# Tuning a nanobody against a TIGR02301 family protein

The target is a TIGR02301 family protein from Parvibaculaceae.

Target sequence: MLIALSLMMTVAAADPARANPILEDGLSRLAGTLGAVHYLRTLCRPSEGQQWRNKMLDILSSNDIDQASRNALIGAFNAGYSRQQSAHSRCTAAAANLGNTYARQGAQQARQLAGRLGS

Starting nanobody, numbered sequentially rather than by an antibody scheme: QVQLVESGGGLVRTGGSLRLSCAASGSTDNIVYTKWYRQAPGLQREWIATIFTRGNTNYASSVEGRFTGSRENEETVYLYLNNLEPEDTAVYYCEVLAFYSGRTYWGQGTQVTVSS

Modelled complex:
Amino acid sequence: MLIALSLMMTVAAADPARANPILEDGLSRLAGTLGAVHYLRTLCRPSEGQQWRNKMLDILSSNDIDQASRNALIGAFNAGYSRQQSAHSRCTAAAANLGNTYARQGAQQARQLAGRLGS
Amino acid sequence: QVQLVESGGGLVRTGGSLRLSCAASGSTDNIVYTKWYRQAPGLQREWIATIFTRGNTNYASSVEGRFTGSRENEETVYLYLNNLEPEDTAVYYCEVLAFYSGRTYWGQGTQVTVSS
């Protein structure tokens, strides 16, 4: 039996949503990282445009994500953004360095998730 | 804030076609998806299509092959209704999910009436 998760079943391409607490954790961590880097790069490298938000939109546009998971990922992105906004009001060297750190971390998280999915 | 305007509804004969549009204004760079629903009198609202800003379009099985969604740009999507039947008679609504707010917004709906 897999009740509501197979409800997910309902949206189920059921297995991926039901079977993947590790994937959902990974996506939530990536979403938070993307939010952090989006704020810090908007602050310190505005010429990059919407690059980091667009990566988040790509994730959210997956057919394999149900609506509750989509809302949770948006929440994680916004939380990462808000934490950095609260800590950094202008581009200092610390904010720029942290933005570089989160950009590297996000790329690594994305590769790890792609490795789990793509095999 | 996002405001939605549906248009393109009307009266059409069985077998005819219509193009509905859903135009969003406000923070348009913040749209994750636009969904289409319909509601016939006395029935529950039925999901019919999801059009992602940066992704694929999905359809309910009841309309797949007859309805086609397309995105004009980040603010405007179309729903092409082909080979219409009287059972397609309904008020058609669009819904968007705004990215930064995490909220959904609805239009007022556009009436589609298919005559025999």

The structures here are modelled and every binding effect is a prediction, with nothing measured.

## The CDR3 core and neighbouring loops

Design 1 makes two CDR3 mutations, L97Q and F99S. Binder L97 rests against target R70 and I74, while F99 sits among target R53, M56, L57, L60, I74 and F77. When you put both into the binder, predicted affinity falls sharply from the baseline, which is the starting sequence. No reliable binding pose emerges, probably because polar side chains cover this largely hydrophobic patch poorly.

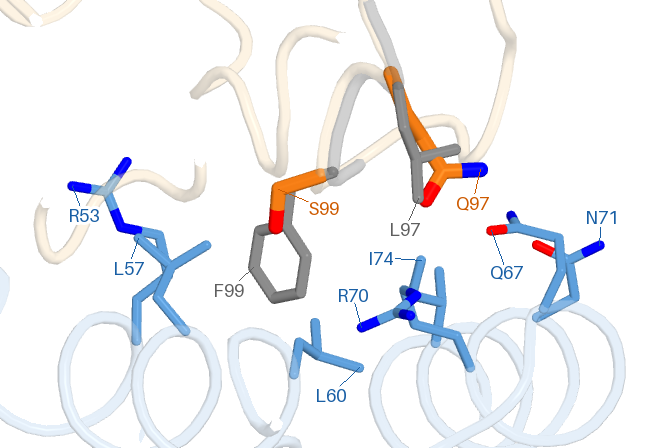
L97Q and F99S overlaid on the earlier pose, with old side chains gray, new ones orange, and target residues including L57, L60, R70 and I74 blue. Here and below, any dashes link polar atoms that lie close in one sampled model; some don't hold up in repeat predictions, and the text doesn't count them.

Design 2 combines G55R, at a CDR2 glycine that grazes target S61, with L97D, at the leucine against target R70 and I74. Carrying these, the nanobody is predicted to bind far more weakly than the baseline. The model cannot place it with confidence. Burying a carboxylate beside target I74 may be costly even with R70 nearby, though losing the glycine could also matter.

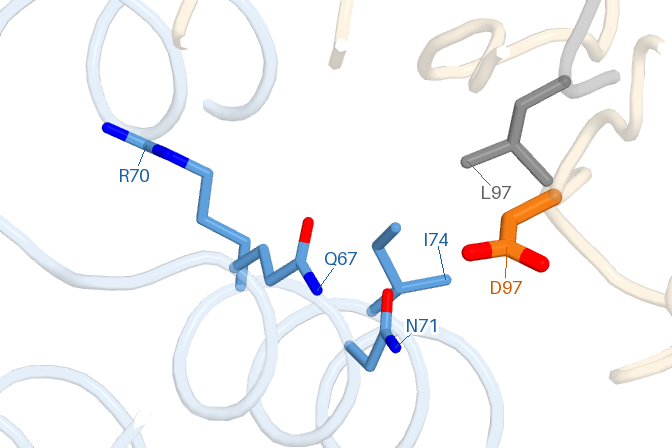
L97D beside target Q67, R70, N71 and I74.

Design 3 tries Y33K and F52Y. In CDR1, Y33 hydrogen-bonds to target Q67 and leans on Q67 and R70; in CDR2, F52 lies against target S61 and R70. Per the model, the pair severely impairs recognition. With no dependable pose to inspect, I can only suggest that it disturbs the aromatic cover over target R70.

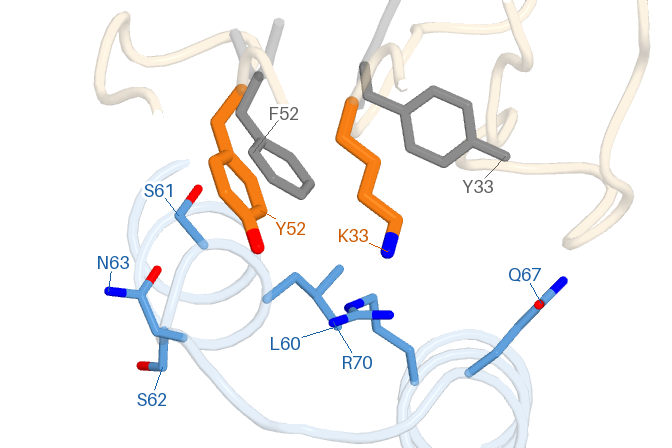
Y33K and F52Y near target L60, S61, Q67 and R70.

Design 4 is F99Y alone, adding a hydroxyl to the ring in the target's M56, L57, L60, I74 and F77 patch. With it, the binder is expected to hold the target less firmly. Tyrosine keeps most of the packing but loses target L57, and binder Q44 picks up target T10 elsewhere. The hydroxyl is probably a poor match for such greasy surroundings.

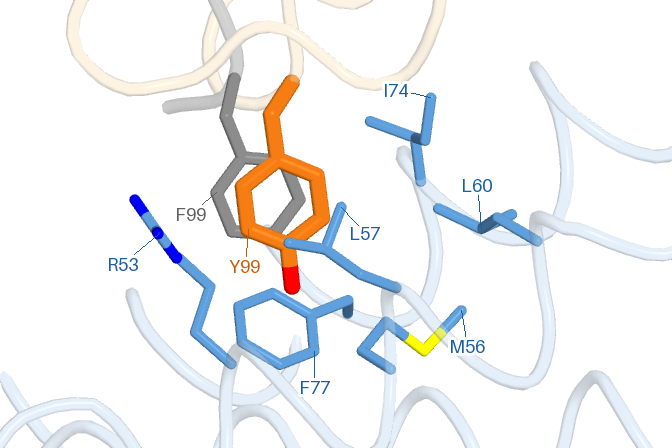
F99Y among target R53, M56, L57, L60, I74 and F77.

Design 5 pairs F99Y, in that same patch, with Y33H, at the tyrosine touching target Q67 and R70. When you introduce both, computed affinity drops steeply, and no convincing pose remains. Since F99Y alone costs less, the smaller histidine likely adds damage of its own.

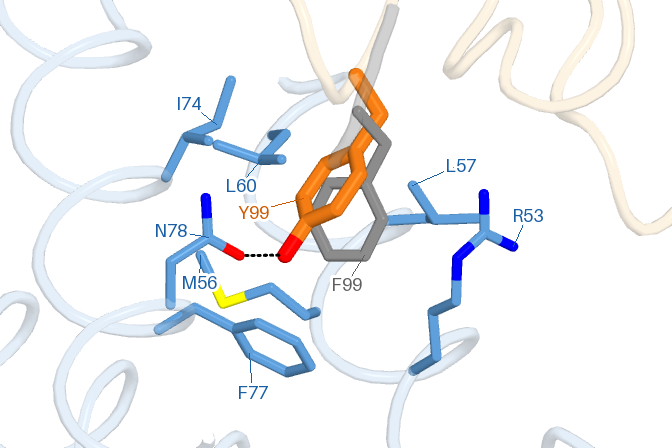
F99Y with target M56, L57, L60, F77 and N78.

Design 6 combines L97D with Y100Q. Binder L97 contacts target R70 and I74, and the backbone of Y100 hydrogen-bonds to target N78. Carrying both, the nanobody is a much weaker binder in the prediction, with no settled pose. Both aspartate designs fare badly, but neither separates L97D from its partner.

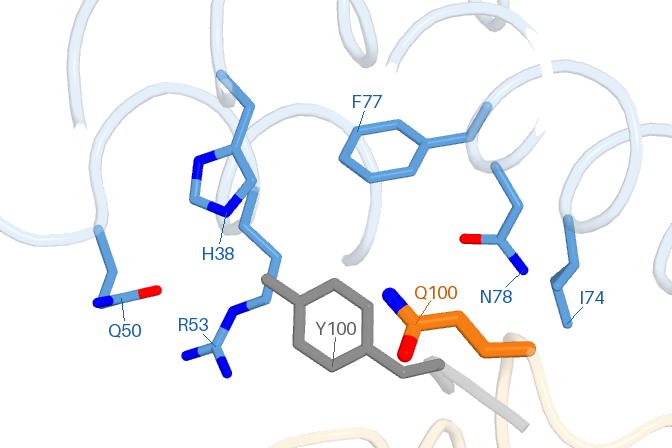
Y100Q overlaid on the earlier pose, near target H38, R53, F77 and N78.

Design 7 is Y33L, replacing the ring that bonds to target Q67 and lies along R70. Per the model, it impairs recognition. Leucine still reaches target R70 but loses Q67. New hydrogen bonds from binder K35 to target Q67 and from binder N56 to the target S61 backbone apparently cannot replace tyrosine's broad face and hydroxyl.

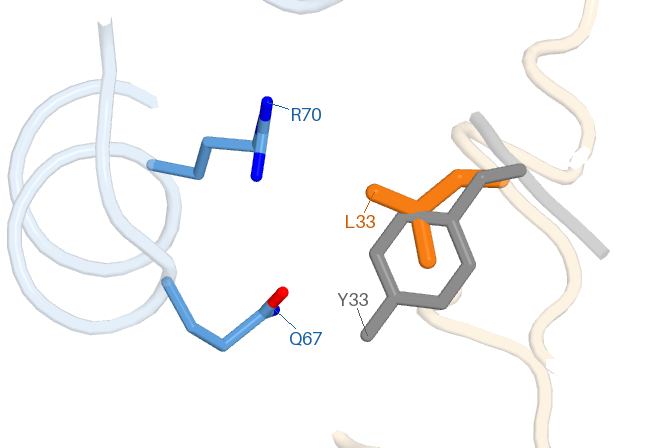
Y33L beside target Q67 and R70.

Design 8 makes L97S and F99W, changing the leucine on target R70 and I74 and the phenylalanine in the hydrophobic patch. With these, the binder is predicted to hold the target more firmly, and this becomes the baseline. W99 lies against target R53, M56, L60 and F77, while S97 only brushes N71 and I74. Binder V32 moves from target L60 to I74, and binder Y33 trades target Q67 for a hydrogen bond to N71 and packing on I74. Perhaps the small serine makes room for the larger ring and lets CDR1 settle in, but neither mutation is tested alone.

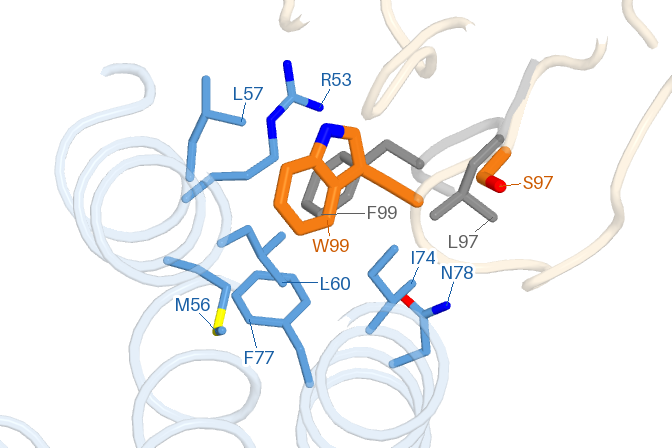
L97S and F99W near target R53, M56, L60, I74 and F77, with the old binder overlaid on the new pose.

## The flanks of CDR3 and the polar rim

Design 9 tries Y100E and G102N. In the baseline, Y100 hydrogen-bonds to target H38 and R53, rests on H38 and Y81, and keeps its backbone bond to N78; binder G102 hardly reaches target N78. When you put both in, predicted affinity falls. The pose shifts, leaving E100 with only a glancing contact to target N78. N102 engages target N71 and I74, and binder K35 forms a salt bridge with target D15, but these gains probably cannot repay the lost tyrosine contacts.

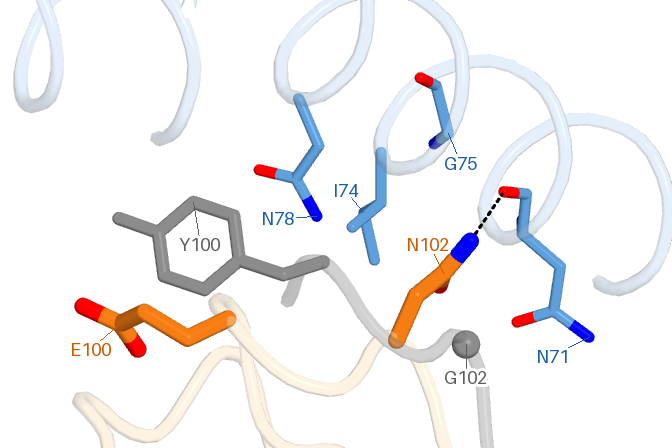
Y100E and G102N near target N71, I74, G75 and N78, with the old binder overlaid on the new pose.

Design 10 combines K35S, at a lysine only lightly touching target Q67 and N71, with W99Q, at the ring on target R53, M56, L60 and F77. Carrying them, the nanobody is expected to bind far more weakly than the baseline. No trustworthy pose results. Removing the aromatic anchor is the likelier cause, although K35S may contribute.

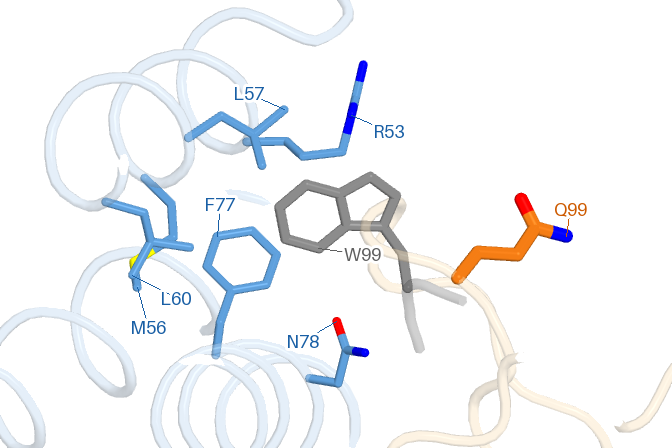
W99Q among target R53, M56, L57, L60 and F77.

Design 11 is A98K, at a CDR3 alanine that skims target I74 and N78. Per the model, it enhances recognition, so it joins the baseline. Lysine makes just as little contact. Elsewhere, binder Y33 gains a hydrogen bond to the target N71 backbone and binder K35 bonds to target Q67, while binder D29 and T50 lose their bonds to target R53 and Q67, respectively. The effect may be indirect, as the contacts at 98 do not explain it.

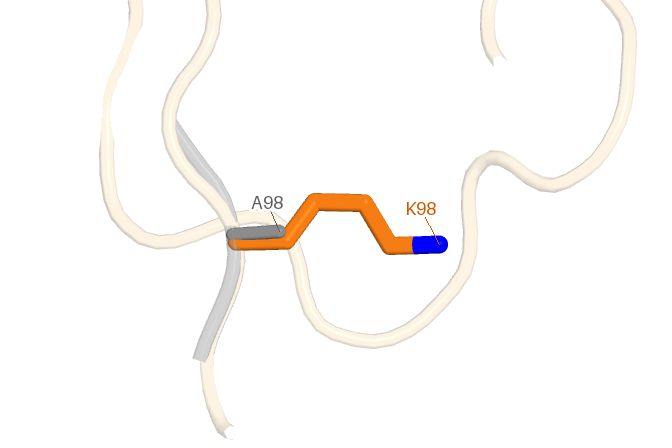
A98K, with no target residue close enough to draw.

Design 12 makes F52V and Y100H. Binder F52 covers target L60, S61 and R70, and Y100 engages target H38, R53, N78 and Y81. With both mutations, the modelled grip is much looser, and the pose becomes uncertain. Shrinking both side chains plausibly strips packing from separate parts of the site at once.

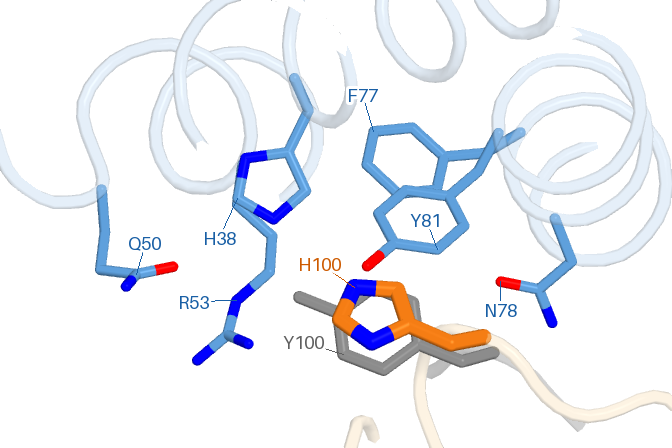
Y100H near target H38, R53, N78 and Y81.

Design 13 puts R54Y and N58Y into CDR2. Binder R54 lies on target L57 and forms a salt bridge with D58, while binder N58 hydrogen-bonds to target N63 and R70. When you add these tyrosines, predicted affinity declines. Y54 contacts target L57 and L60, and Y58 sits against target Q67 and R70, still bonding to R70. The added packing may not offset losing the salt bridge and some CDR1 contacts, including binder Y33 on target R70.

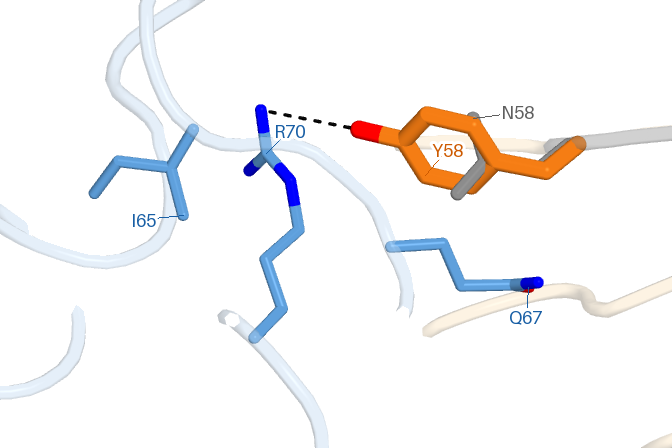
N58Y near target I65, Q67 and R70, with the old binder overlaid on the new pose.

Design 14 combines K35V and S101T. Binder K35 hydrogen-bonds to target Q67 and N71, and the S101 backbone bonds to target N78. Carrying both, the nanobody is predicted to be a stronger binder, and it becomes the baseline. V35 nestles against target Q67, which now bonds to binder Y33 and T50, and T101 keeps the backbone bond. Binder N58 swaps its bond to target R70 for one to the S61 backbone. Valine may free target Q67 to meet other partners, though threonine could also help by stiffening CDR3.

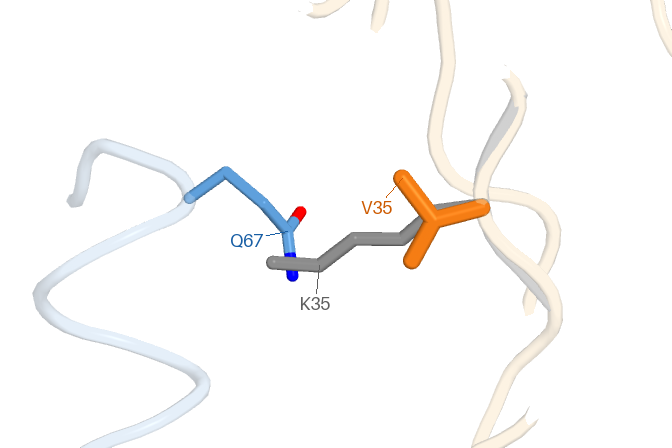
K35V beside target Q67, with the old binder overlaid on the new pose.

## The CDR3 tip and the CDR2 edge

Design 15 tries Y100F and T101L. Binder Y100 bonds to target H38 and R53 and lies against H38 and Y81, and both positions bond to target N78 through the backbone. Per the model, the pair impairs recognition. F100 packs against target H38, R53, F77 and Y81 and keeps its backbone bond, but has no hydroxyl to offer. L101 loses its bond to target N78, so either polar loss could be responsible.

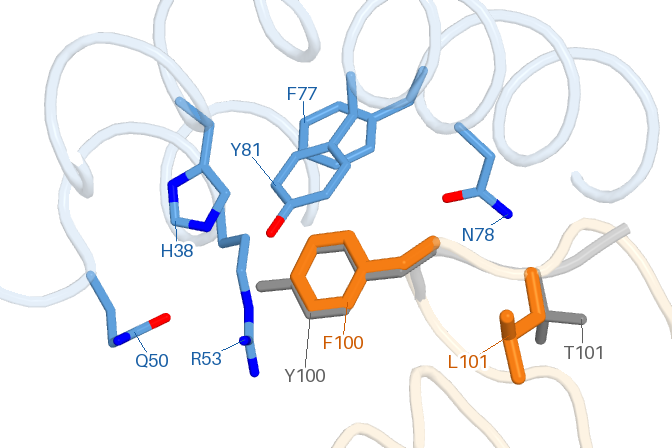
Y100F and T101L near target H38, R53, F77, N78 and Y81.

Design 16 is N56E, at a CDR2 asparagine that hydrogen-bonds to target S61. With it, the binder is expected to hold the target about as firmly, and the baseline keeps N56. Glutamate simply rests on target S61, while binder N58 switches its bond from the target S61 backbone to R70. These edge bonds seem fairly interchangeable.

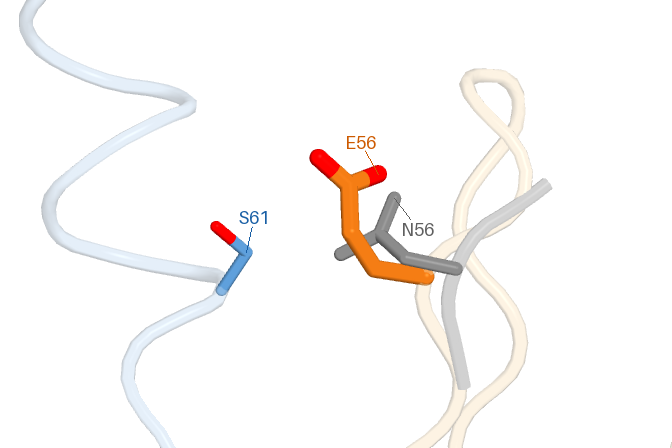
N56E beside target S61.

Design 17 makes S97G and Y100L. Binder S97 scarcely meets target N71, whereas Y100 engages target H38, R53, N78 and Y81. When you put both in, computed affinity falls. G97 grazes target I74, and L100 retains target Y81 and the backbone bond to N78 but loses H38 and R53. Binder N58 also stops packing against target R70. Leucine seems to do only part of tyrosine's job, and glycine may loosen the loop.

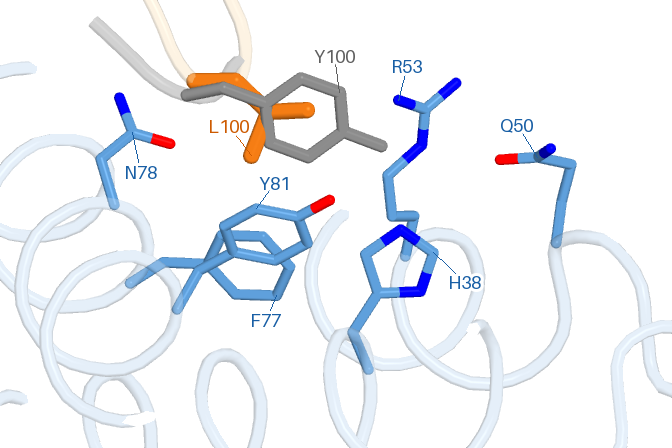
Y100L near target H38, R53, N78 and Y81.

Design 18 is Y100E alone, replacing the tyrosine that contacts target H38, R53, N78 and Y81. Carrying it, the nanobody is predicted to bind far more weakly than the baseline. The pose shifts, E100 touches only target I74, and binder Y33 loses its bond to target Q67. You might expect glutamate to pair with target R53, but it does so in neither design containing it, suggesting that charge cannot substitute for the ring and hydroxyl.

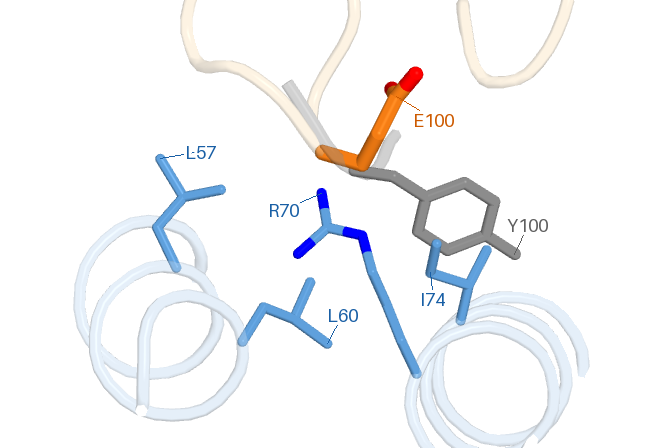
Y100E with target L57, L60, R70 and I74, the old binder overlaid on the new pose.

Design 19 combines F52W and Y100R. Binder F52 covers target L57, L60, S61 and R70, while Y100 meets target H38, R53, N78 and Y81. Per the model, the pair greatly impairs recognition. W52 keeps the same neighbours, but R100 retains only target N78 and Y81. Binder Y33 and W47 lose bonds to the target R70 backbone and Q67, respectively, and binder W99 leaves target I74. Arginine may be repelled by target R53, and the bulkier W52 may nudge the other contacts apart.

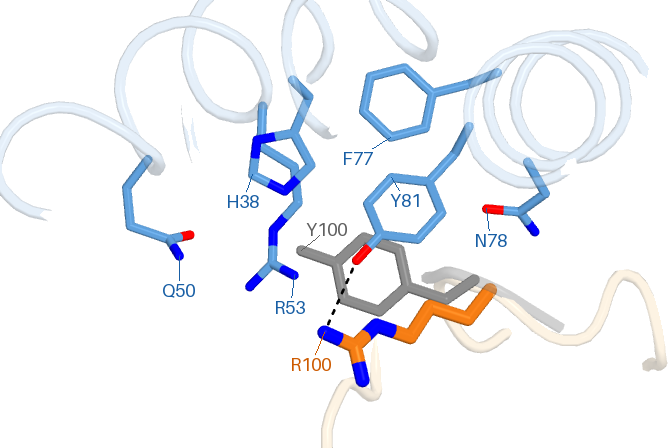
Y100R near target H38, R53, F77, N78 and Y81.

## What this target wants at the interface

The best overall is design 14, carrying K35V, L97S, A98K, F99W and S101T. It is predicted to bind far better than the starting nanobody, with a confidently modelled interface.

Final sequence: QVQLVESGGGLVRTGGSLRLSCAASGSTDNIVYTVWYRQAPGLQREWIATIFTRGNTNYASSVEGRFTGSRENEETVYLYLNNLEPEDTAVYYCEVSKWYTGRTYWGQGTQVTVSS

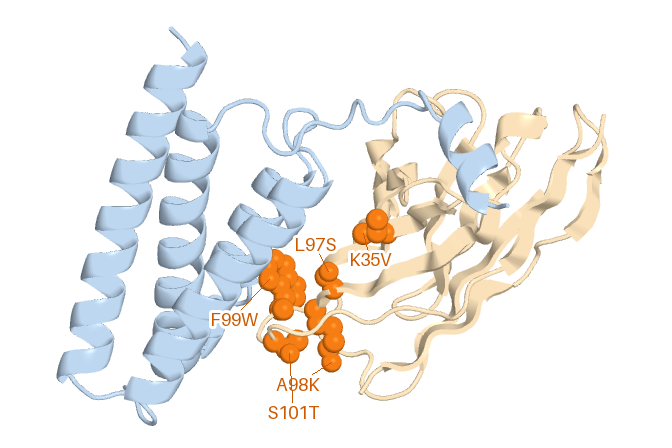
The whole final complex, with the target pale blue, the binder pale orange and side chains that differ from the start as orange spheres.

The predictions favor a large hydrophobic aromatic at binder position 99, where the final tryptophan covers target R53, M56, L57, I74 and F77, together with a small serine at 97. At 100 they favor tyrosine, whose ring meets target H38 and Y81 and whose hydroxyl can bond to H38 and R53. Every design replacing it fares worse. The backbone of binder K98, Y100 and T101 fastens the loop to target N78, so loop shape probably matters too.

Outside CDR3, the predictions favor tyrosine at 33, spanning target Q67, R70, N71 and I74, and a compact valine at 35, introduced alongside T101, which joins binder W47 and T50 around target Q67. They also support keeping binder F52 on target L57, L60, S61 and R70, and binder R54 opposite target D58, although those positions change only in paired mutations. Binder position 56 tolerates glutamate.

The changes to avoid, on these predictions, are added polarity at 99, charge at 100 and smaller replacements for Y33. Aspartate at 97 is suspect as well, though it is never tested alone.